Point mutations in a nanobody directed against YhaJ

The target was YhaJ, a LysR-family transcriptional regulator from Pseudomonadota, and the sequence used may represent only one domain of the protein. The site comprised a helical surface and an adjoining loop. The binder was a nanobody (VHH) of 118 residues, numbered here sequentially along the chain and not by an antibody convention. All structures were computed, and every effect on binding reflects how a predictive model rated the interface, with nothing measured.

Target sequence: MAKERALTLEALRVMDAIDRRGSFAAAADELGRVPSALSYTMQKLEEELDVVLFDRSGHRTKFTNVGRMLLERGRVLLEAADKLTTDAEALSRGWETHLTIVTEALVPTPDLFPLIEKLATKSNTPAVDYH

Starting nanobody sequence: QVQLVEYGGGSVQAGGYLRLSCVASGSTISNYPMGWYRQAPGKERELVASIDIYGVTEYADSVKGRFTISRDNAKNTVYLQMNSLKPEDTAVYYCAAKRMPSPDYRYWGQGTQVTVSS

The two are predicted to dock like this:
């Protein structure tokens, strides 16, 4: 059963864009989304956390103290997620490059075929670690 | 129990402007999605503009770029700035508020007449 959570990287990216762009409409434009989708995302987050992230009592909407805290700490999480993605992509490319170099360095003879088969099997084992 | 009263209606020449106000009482509107509807004689009531609790707006295609909805929660008031008015904009304009979680507008003002002459 899938867990439904409103505190997501998506929700944090929405908060970040709202802060930088100054409005839901401008944030939505930056994110390539309709503004009502951002409203829905923020409403679900406030409901799930049972907090008020935006102070709507005045002329313009501002982040509350809780909203500011979540935004600031959320930016650290966003940075970590971006780095994780970058590292995964780099590792994937390095693994492919390494395998190519190893096969080219091996002697291209009929006797090489069983060795390549064993290497391919071993590279799929848990000892190589899934990525 | 939200009570809504519209102000600012009147007669204006085509190309002119008007600003409607909707003053709420009985409750703060800060947690109510708000809208402006209009109804011309012989036509069904139509949504003109809406603004949610976060300030996100939507507009009917016929008024997009000419009308602007806004809210001032400190004054418990919603506005409709109507620019570049056309005779086709002639209608009674109603302020409305949603009662969450219902998708329907439950609270309505009595309406204000807007007349745009050629």
């Amino acid at each position: 059963m899938a867990k439904e959570r409103a505190l997501t990287l998506e929700a944090l990216r929405v908060m970040d864009a709202i802060d930088r762009r100054g409005s839901f409409a401008a944030a939505a434009d930056e994110l390539g989304r309709v503004p009502s989708a951002l409203s829905y995302t923020m409403q679900k987050l406030e409901e799930e956390l049972d907090v008020v992230l935006f102070d709507r009592s005045g002329h313009r909407t501002k982040f509350t103290n809780v909203g500011r805290m979540l935004l600031e700490r959320g930016r650290v999480l966003l940075e970590a997620a971006d780095k994780l993605t970058t590292d995964a992509e780099a590792l994937s490319r390095g693994w492919e490059t390494h395998l190519t170099i190893v096969t080219e360095a091996l002697v291209p003879t009929p006797d090489l075929f069983p060795l390549i088969e064993k290497l391919a099997t071993k590279s799929n084992t848990p000892a190589v670690d899934y990525h | 129990q939200v009570q809504l009263v519209e102000y600012g209606g009147g007669s204006v020449q085509a190309g002119g402007y008007l600003r409607l106000s909707c003053v709420a009482s009985g409750s703060t509107i800060s947690n109510y999605p708000m809208g402006w509807y209009r109804q011309a004689p012989g036509k069904e009531r139509e949504l003109v503009a809406s603004i949610d609790i976060y300030g996100v707006t939507e507009y009917a295609d016929s008024v997009k770029g000419r009308f602007t909805i806004s809210r001032d929660n400190a004054k418990n008031t919603v506005y409709l700035q109507m620019n570049s008015l056309k005779p086709e904009d002639t209608a009674v304009y109603y302020c409305a508020a949603k009662r969450m979680p219902s998708p329907d507008y439950r609270y309505w003002g009595q309406g204000t007449q807007v007349t745009v002459s050629s």

On the target, the helical part of the site included F24, P35, S36, S39, M42, Q43, E46 and E47, and the loop part included F54 and R56 through T61. The starting nanobody approached mainly through CDR2. Its Y54 lay against target F24, S39, M42, Q43, E46 and F54, with hydrogen bonds to E46 and the backbone of Q43. Binder D52 hydrogen-bonded to target S39, binder I53 rested against target R56, and binder V56 met target F24 and P35. Outside CDR2, binder N31 in CDR1 hydrogen-bonded to target R56, and framework N73 to the backbone of that arginine. Each variant carried one mutation and was compared with the parent, meaning the best design up to that point.

The CDR2 mutation D52R greatly reduced predicted binding. The parent's aspartate formed a hydrogen bond with target S39, whereas the variant could not be placed on the target with confidence. A short carboxylate is a good acceptor for a serine hydroxyl, and arginine is much longer, oppositely charged and a donor, so it probably could not fill the same role. The mutation was discarded.

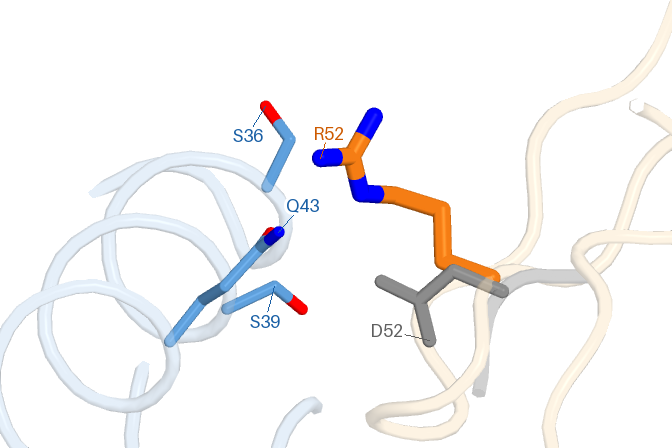
D52R is shown with the variant laid onto the parent's pose, the old side chain in gray, the new one in orange, and target S36, S39 and Q43 in blue. Throughout, dashed lines are the polar contacts of just the one model drawn; a bond that most other predictions lack is treated as absent in the text.

With S30W in CDR1, predicted binding was essentially unchanged. Serine had only grazed target R56. Tryptophan lay against target R56 and S57, and its backbone formed a hydrogen bond to R56. These added contacts brought no clear advantage, and the starting design remained the parent.

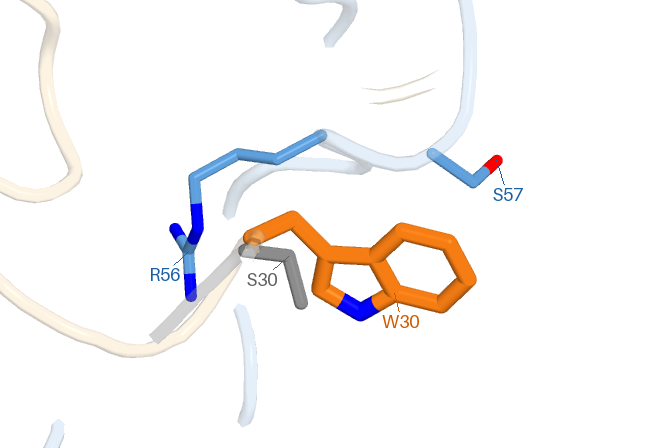
S30W is shown near target R56 and S57.

The CDR2 variant I53V scored below the parent. Isoleucine had rested against target R56, and with valine the model gave no reliable binding arrangement. An arginine side chain offers a run of nonpolar carbons as well as a charged tip, and valine, one carbon smaller than isoleucine, may have covered that surface less well. Isoleucine was retained.

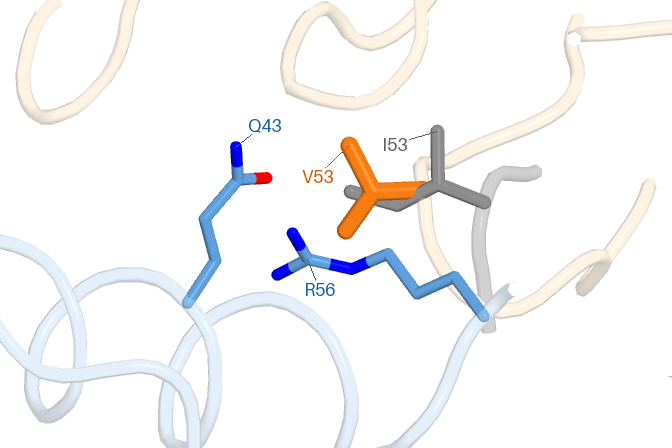
I53V is shown with target Q43 and R56.

Predicted affinity increased with P101H in CDR3. Proline had made no consistent contact with the target, while histidine reached target E47 on the helical surface. A polar imidazole ring is a suitable neighbor for a glutamate, and this new contact plausibly explained the gain, although removing proline could also have altered the shape of the CDR. The P101H variant became the parent.

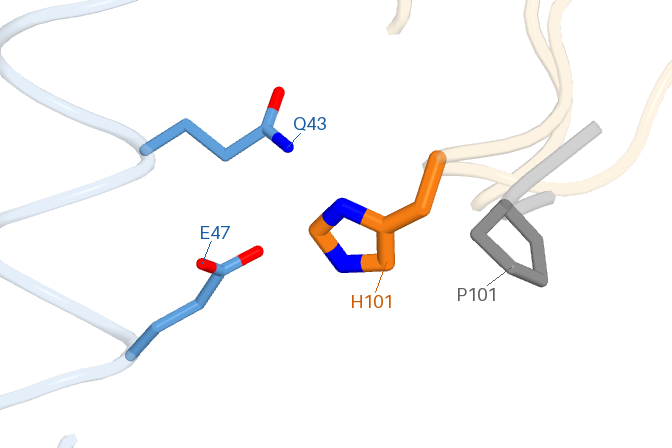
P101H is shown beside target Q43 and E47.

I53T gave much weaker predicted binding. In place of the isoleucine contact with target R56, the variant had no dependable pose. Threonine is similar to valine in shape but carries a hydroxyl in place of a methyl group. Taken with I53V, the result suggested that this position needed both the reach and the nonpolar character of isoleucine. The mutation was not kept.

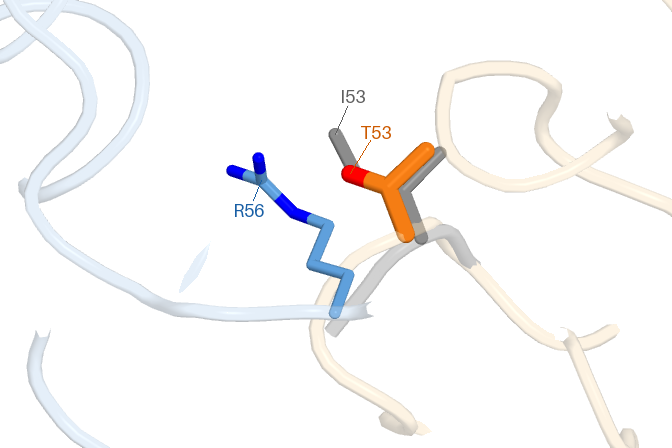
I53T is shown next to target R56.

S30L improved predicted binding. Where serine had made only marginal contact with target R56, leucine lay against it and formed a backbone hydrogen bond to it. Tryptophan had made the same hydrogen bond without benefit, so that bond alone was unlikely to be the explanation. A moderately sized aliphatic side chain may simply have fitted better along the arginine. S30L was carried forward together with P101H.

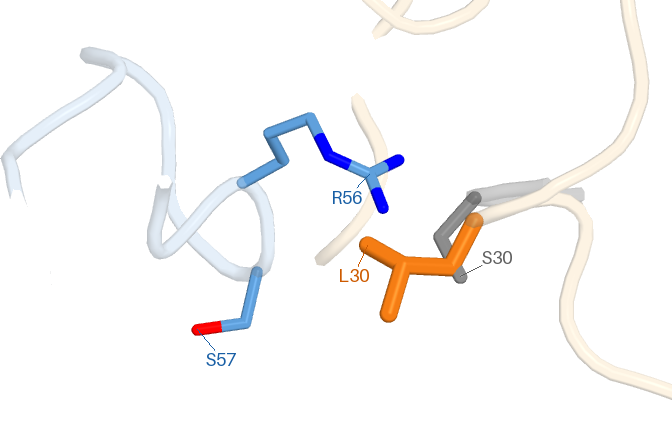
S30L is shown with target R56 and S57.

Predicted affinity decreased sharply with V56M in CDR2. The binder's valine had contacted target F24 and P35, and methionine kept both contacts while extending to target A25. The contacts therefore did not account for the loss. One possibility was that a compact, branched side chain suited this nonpolar patch better than a long, flexible one. The parent was unchanged.

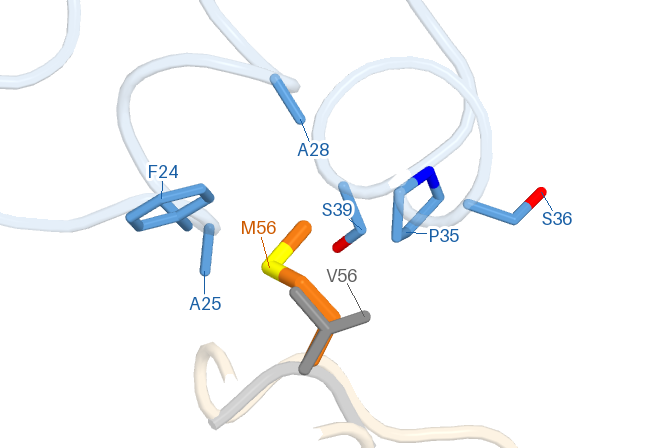
V56M is shown among target F24, A25, A28, P35, S36 and S39.

The CDR2 variant Y54R scored far below the parent. In this parent, the tyrosine lay against target F24, S39, M42, Q43, F54 and R56, and hydrogen-bonded to E46 and the Q43 backbone. With arginine, the complex could not be modelled confidently. Although arginine could in principle pair with target E46, it was probably a poor substitute for an aromatic ring among phenylalanine and methionine side chains. Tyrosine was kept.

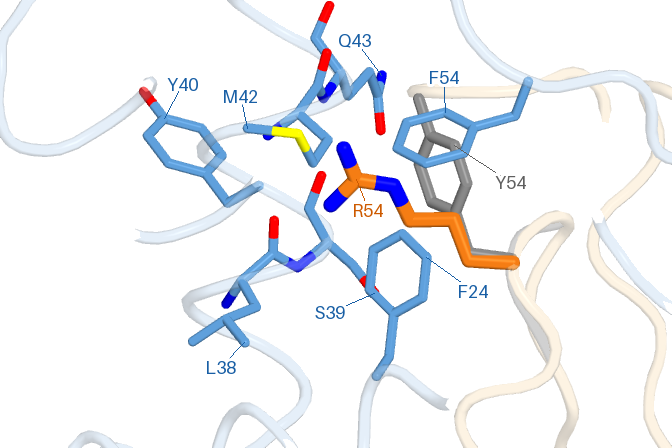
Y54R, with the variant laid onto the parent's pose, is shown among target F24, L38, S39, Y40, M42, Q43 and F54.

With L30F, predicted binding was much weaker. Phenylalanine preserved leucine's side-chain contact and backbone hydrogen bond with target R56, and also touched target S57. Elsewhere, binder A74 gained a contact with target H59, and binder Y54 lost its contact with target R56. These shifts might reflect a less favorable seating of the target loop, but they did not clearly explain so large a loss. Bulk alone was not a sufficient reason, since the larger tryptophan had been about equal to serine in an earlier parent. Leucine stayed in place.

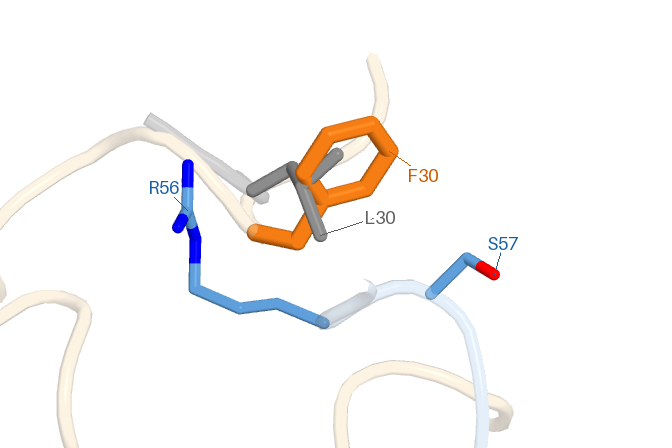
L30F is shown alongside target R56 and S57.

N31Y in CDR1 reduced predicted binding. Asparagine had hydrogen-bonded to target R56, whereas tyrosine made only glancing contact with it. The backbone of binder I53 gained a hydrogen bond to the same arginine, but this evidently did not compensate. The short amide of asparagine was probably better positioned to accept a hydrogen bond from the arginine, and it was retained.

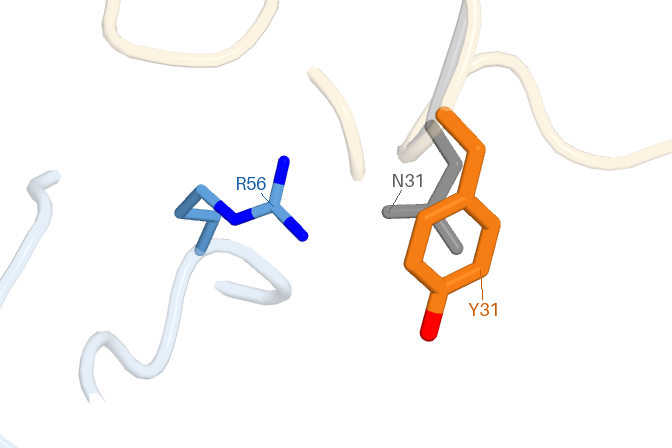
N31Y is shown near target R56.

Y54N caused a large decrease in predicted affinity. The tyrosine's broad contact with the target, from F24 across M42 and Q43 to F54 and R56, gave way to an uncertain pose. Asparagine can form hydrogen bonds, but it was probably too short and too polar to cover this surface while also reaching target E46. The variant was set aside.

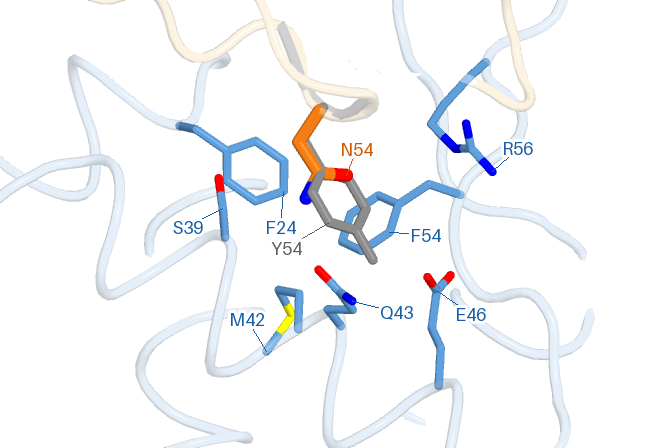
Y54N, with the variant laid onto the parent's pose, is shown with target F24, S39, M42, Q43, E46, F54 and R56.

D52R, now made in the parent carrying S30L and P101H, scored far below that parent. As before, the aspartate that hydrogen-bonded to target S39 was removed and the model could not settle on a pose. The gains in CDR1 and CDR3 thus did not make arginine tolerable here, and the aspartate was kept.

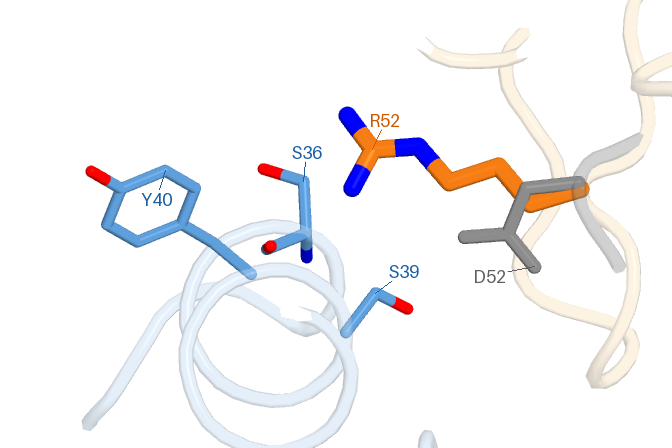
D52R, with the variant laid onto the parent's pose, is shown near target S36, S39 and Y40.

Predicted binding was strongly reduced by Y54K. The lysine variant had no trustworthy placement, in contrast to the tyrosine's extensive contacts and its hydrogen bonds to target E46 and the Q43 backbone. Arginine, asparagine and lysine had now all fared similarly at this position. The likely common cause was loss of the aromatic ring, for which neither a polar group nor a charge complementary to E46 could compensate. The parent was retained.

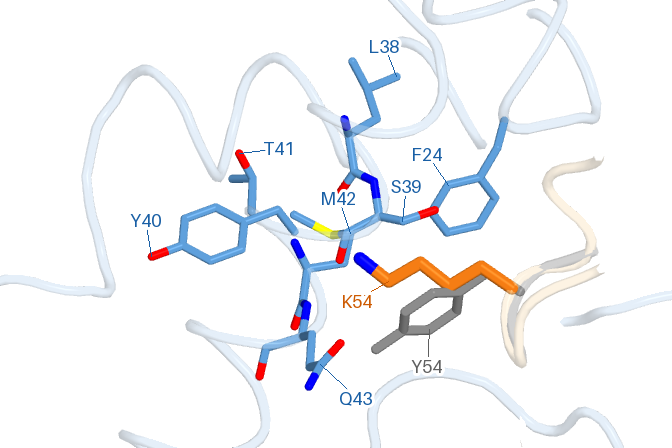
Y54K, with the variant laid onto the parent's pose, is shown among target F24, L38, S39, Y40, T41, M42 and Q43.

G55W in CDR2 gave stronger predicted binding. Glycine had no persistent contact with the target. Tryptophan lay against target R56, H59, R60 and T61 and hydrogen-bonded to the backbone of H59, while binder N73 gained a backbone-to-backbone hydrogen bond with target G58. The indole offers both a broad flat face and a hydrogen-bond donor, and it probably helped by engaging a part of the target loop that glycine left uncovered. This variant became the parent.

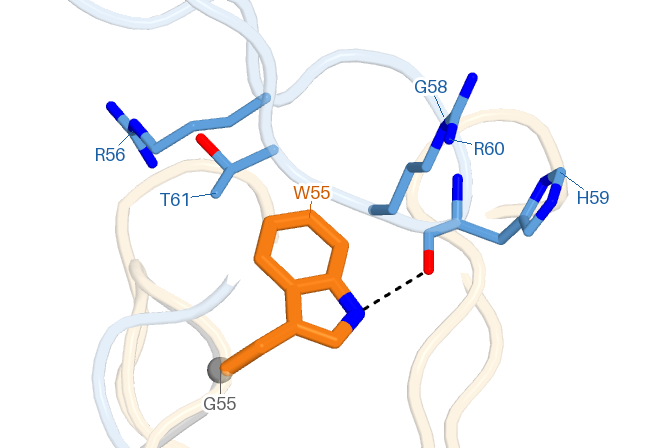
G55W is shown with target R56, G58, H59, R60 and T61.

D104G in CDR3 left predicted binding about the same. Neither aspartate nor glycine made lasting contact with the target, consistent with a position outside the interface. The mutation was not adopted.

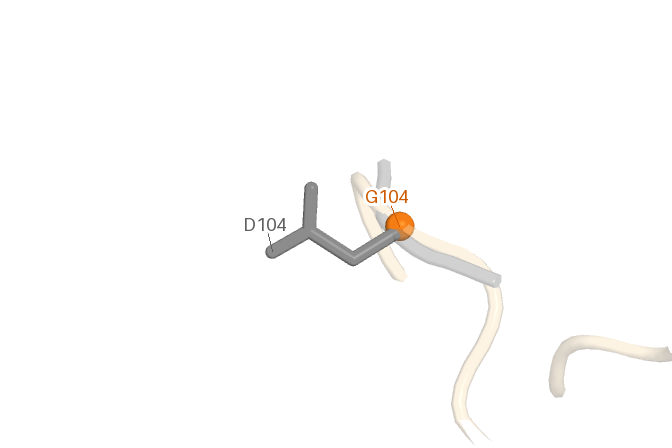
D104G is shown with no target residue close enough to be drawn.

The best design overall carried S30L, G55W and P101H. It scored far above the starting nanobody, and its interface was predicted with confidence.

Final nanobody sequence: QVQLVEYGGGSVQAGGYLRLSCVASGSTILNYPMGWYRQAPGKERELVASIDIYWVTEYADSVKGRFTISRDNAKNTVYLQMNSLKPEDTAVYYCAAKRMHSPDYRYWGQGTQVTVSS

In the final model, binder H101 hydrogen-bonded to target Q43 and E47, and binder M100 lay against Q43. The framework also followed the target loop. Binder D72 touched target H59, binder N73 contacted target S57 and hydrogen-bonded to the backbones of R56 and G58, and binder A74 formed a backbone-to-backbone hydrogen bond with S57.

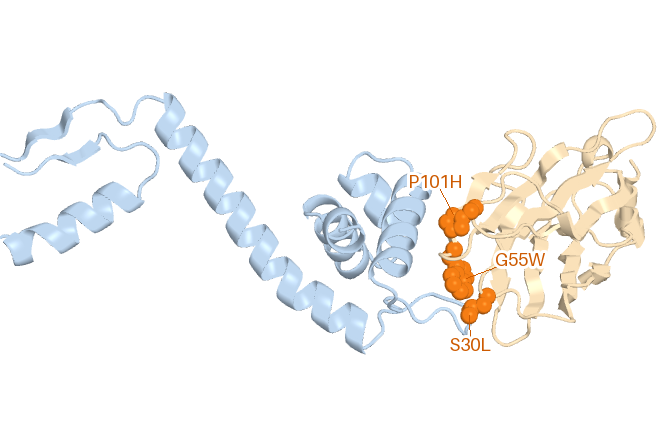
The final complex is shown with the target in pale blue, the binder in pale orange, and the side chains that differ from the starting design as orange spheres.

Overall, the predictions favored a binder that spanned the helical surface and the loop of YhaJ, with CDR2 at the center. On the helical side, they favored an aromatic tyrosine at binder position 54, covering target F24, M42 and the neighboring F54 while hydrogen-bonding to E46. This was flanked by a short acceptor at binder position 52 for target S39 and a compact nonpolar residue at binder position 56 for target F24 and P35, with histidine at binder position 101 reaching target Q43 and E47. On the loop side, they favored surrounding target R56 with the binder's aliphatic L30 and I53 and its hydrogen-bonding N31, and extending along the loop to target T61 with the binder's W55. They disfavored, in the binder, arginine at 52, smaller or more polar residues at 53, polar or positively charged replacements for the ring at 54, methionine at 56, phenylalanine at 30 and tyrosine at 31. Added bulk and new contacts did not by themselves ensure stronger predicted binding, and the gains all came at positions that had previously made little or no contact with the target.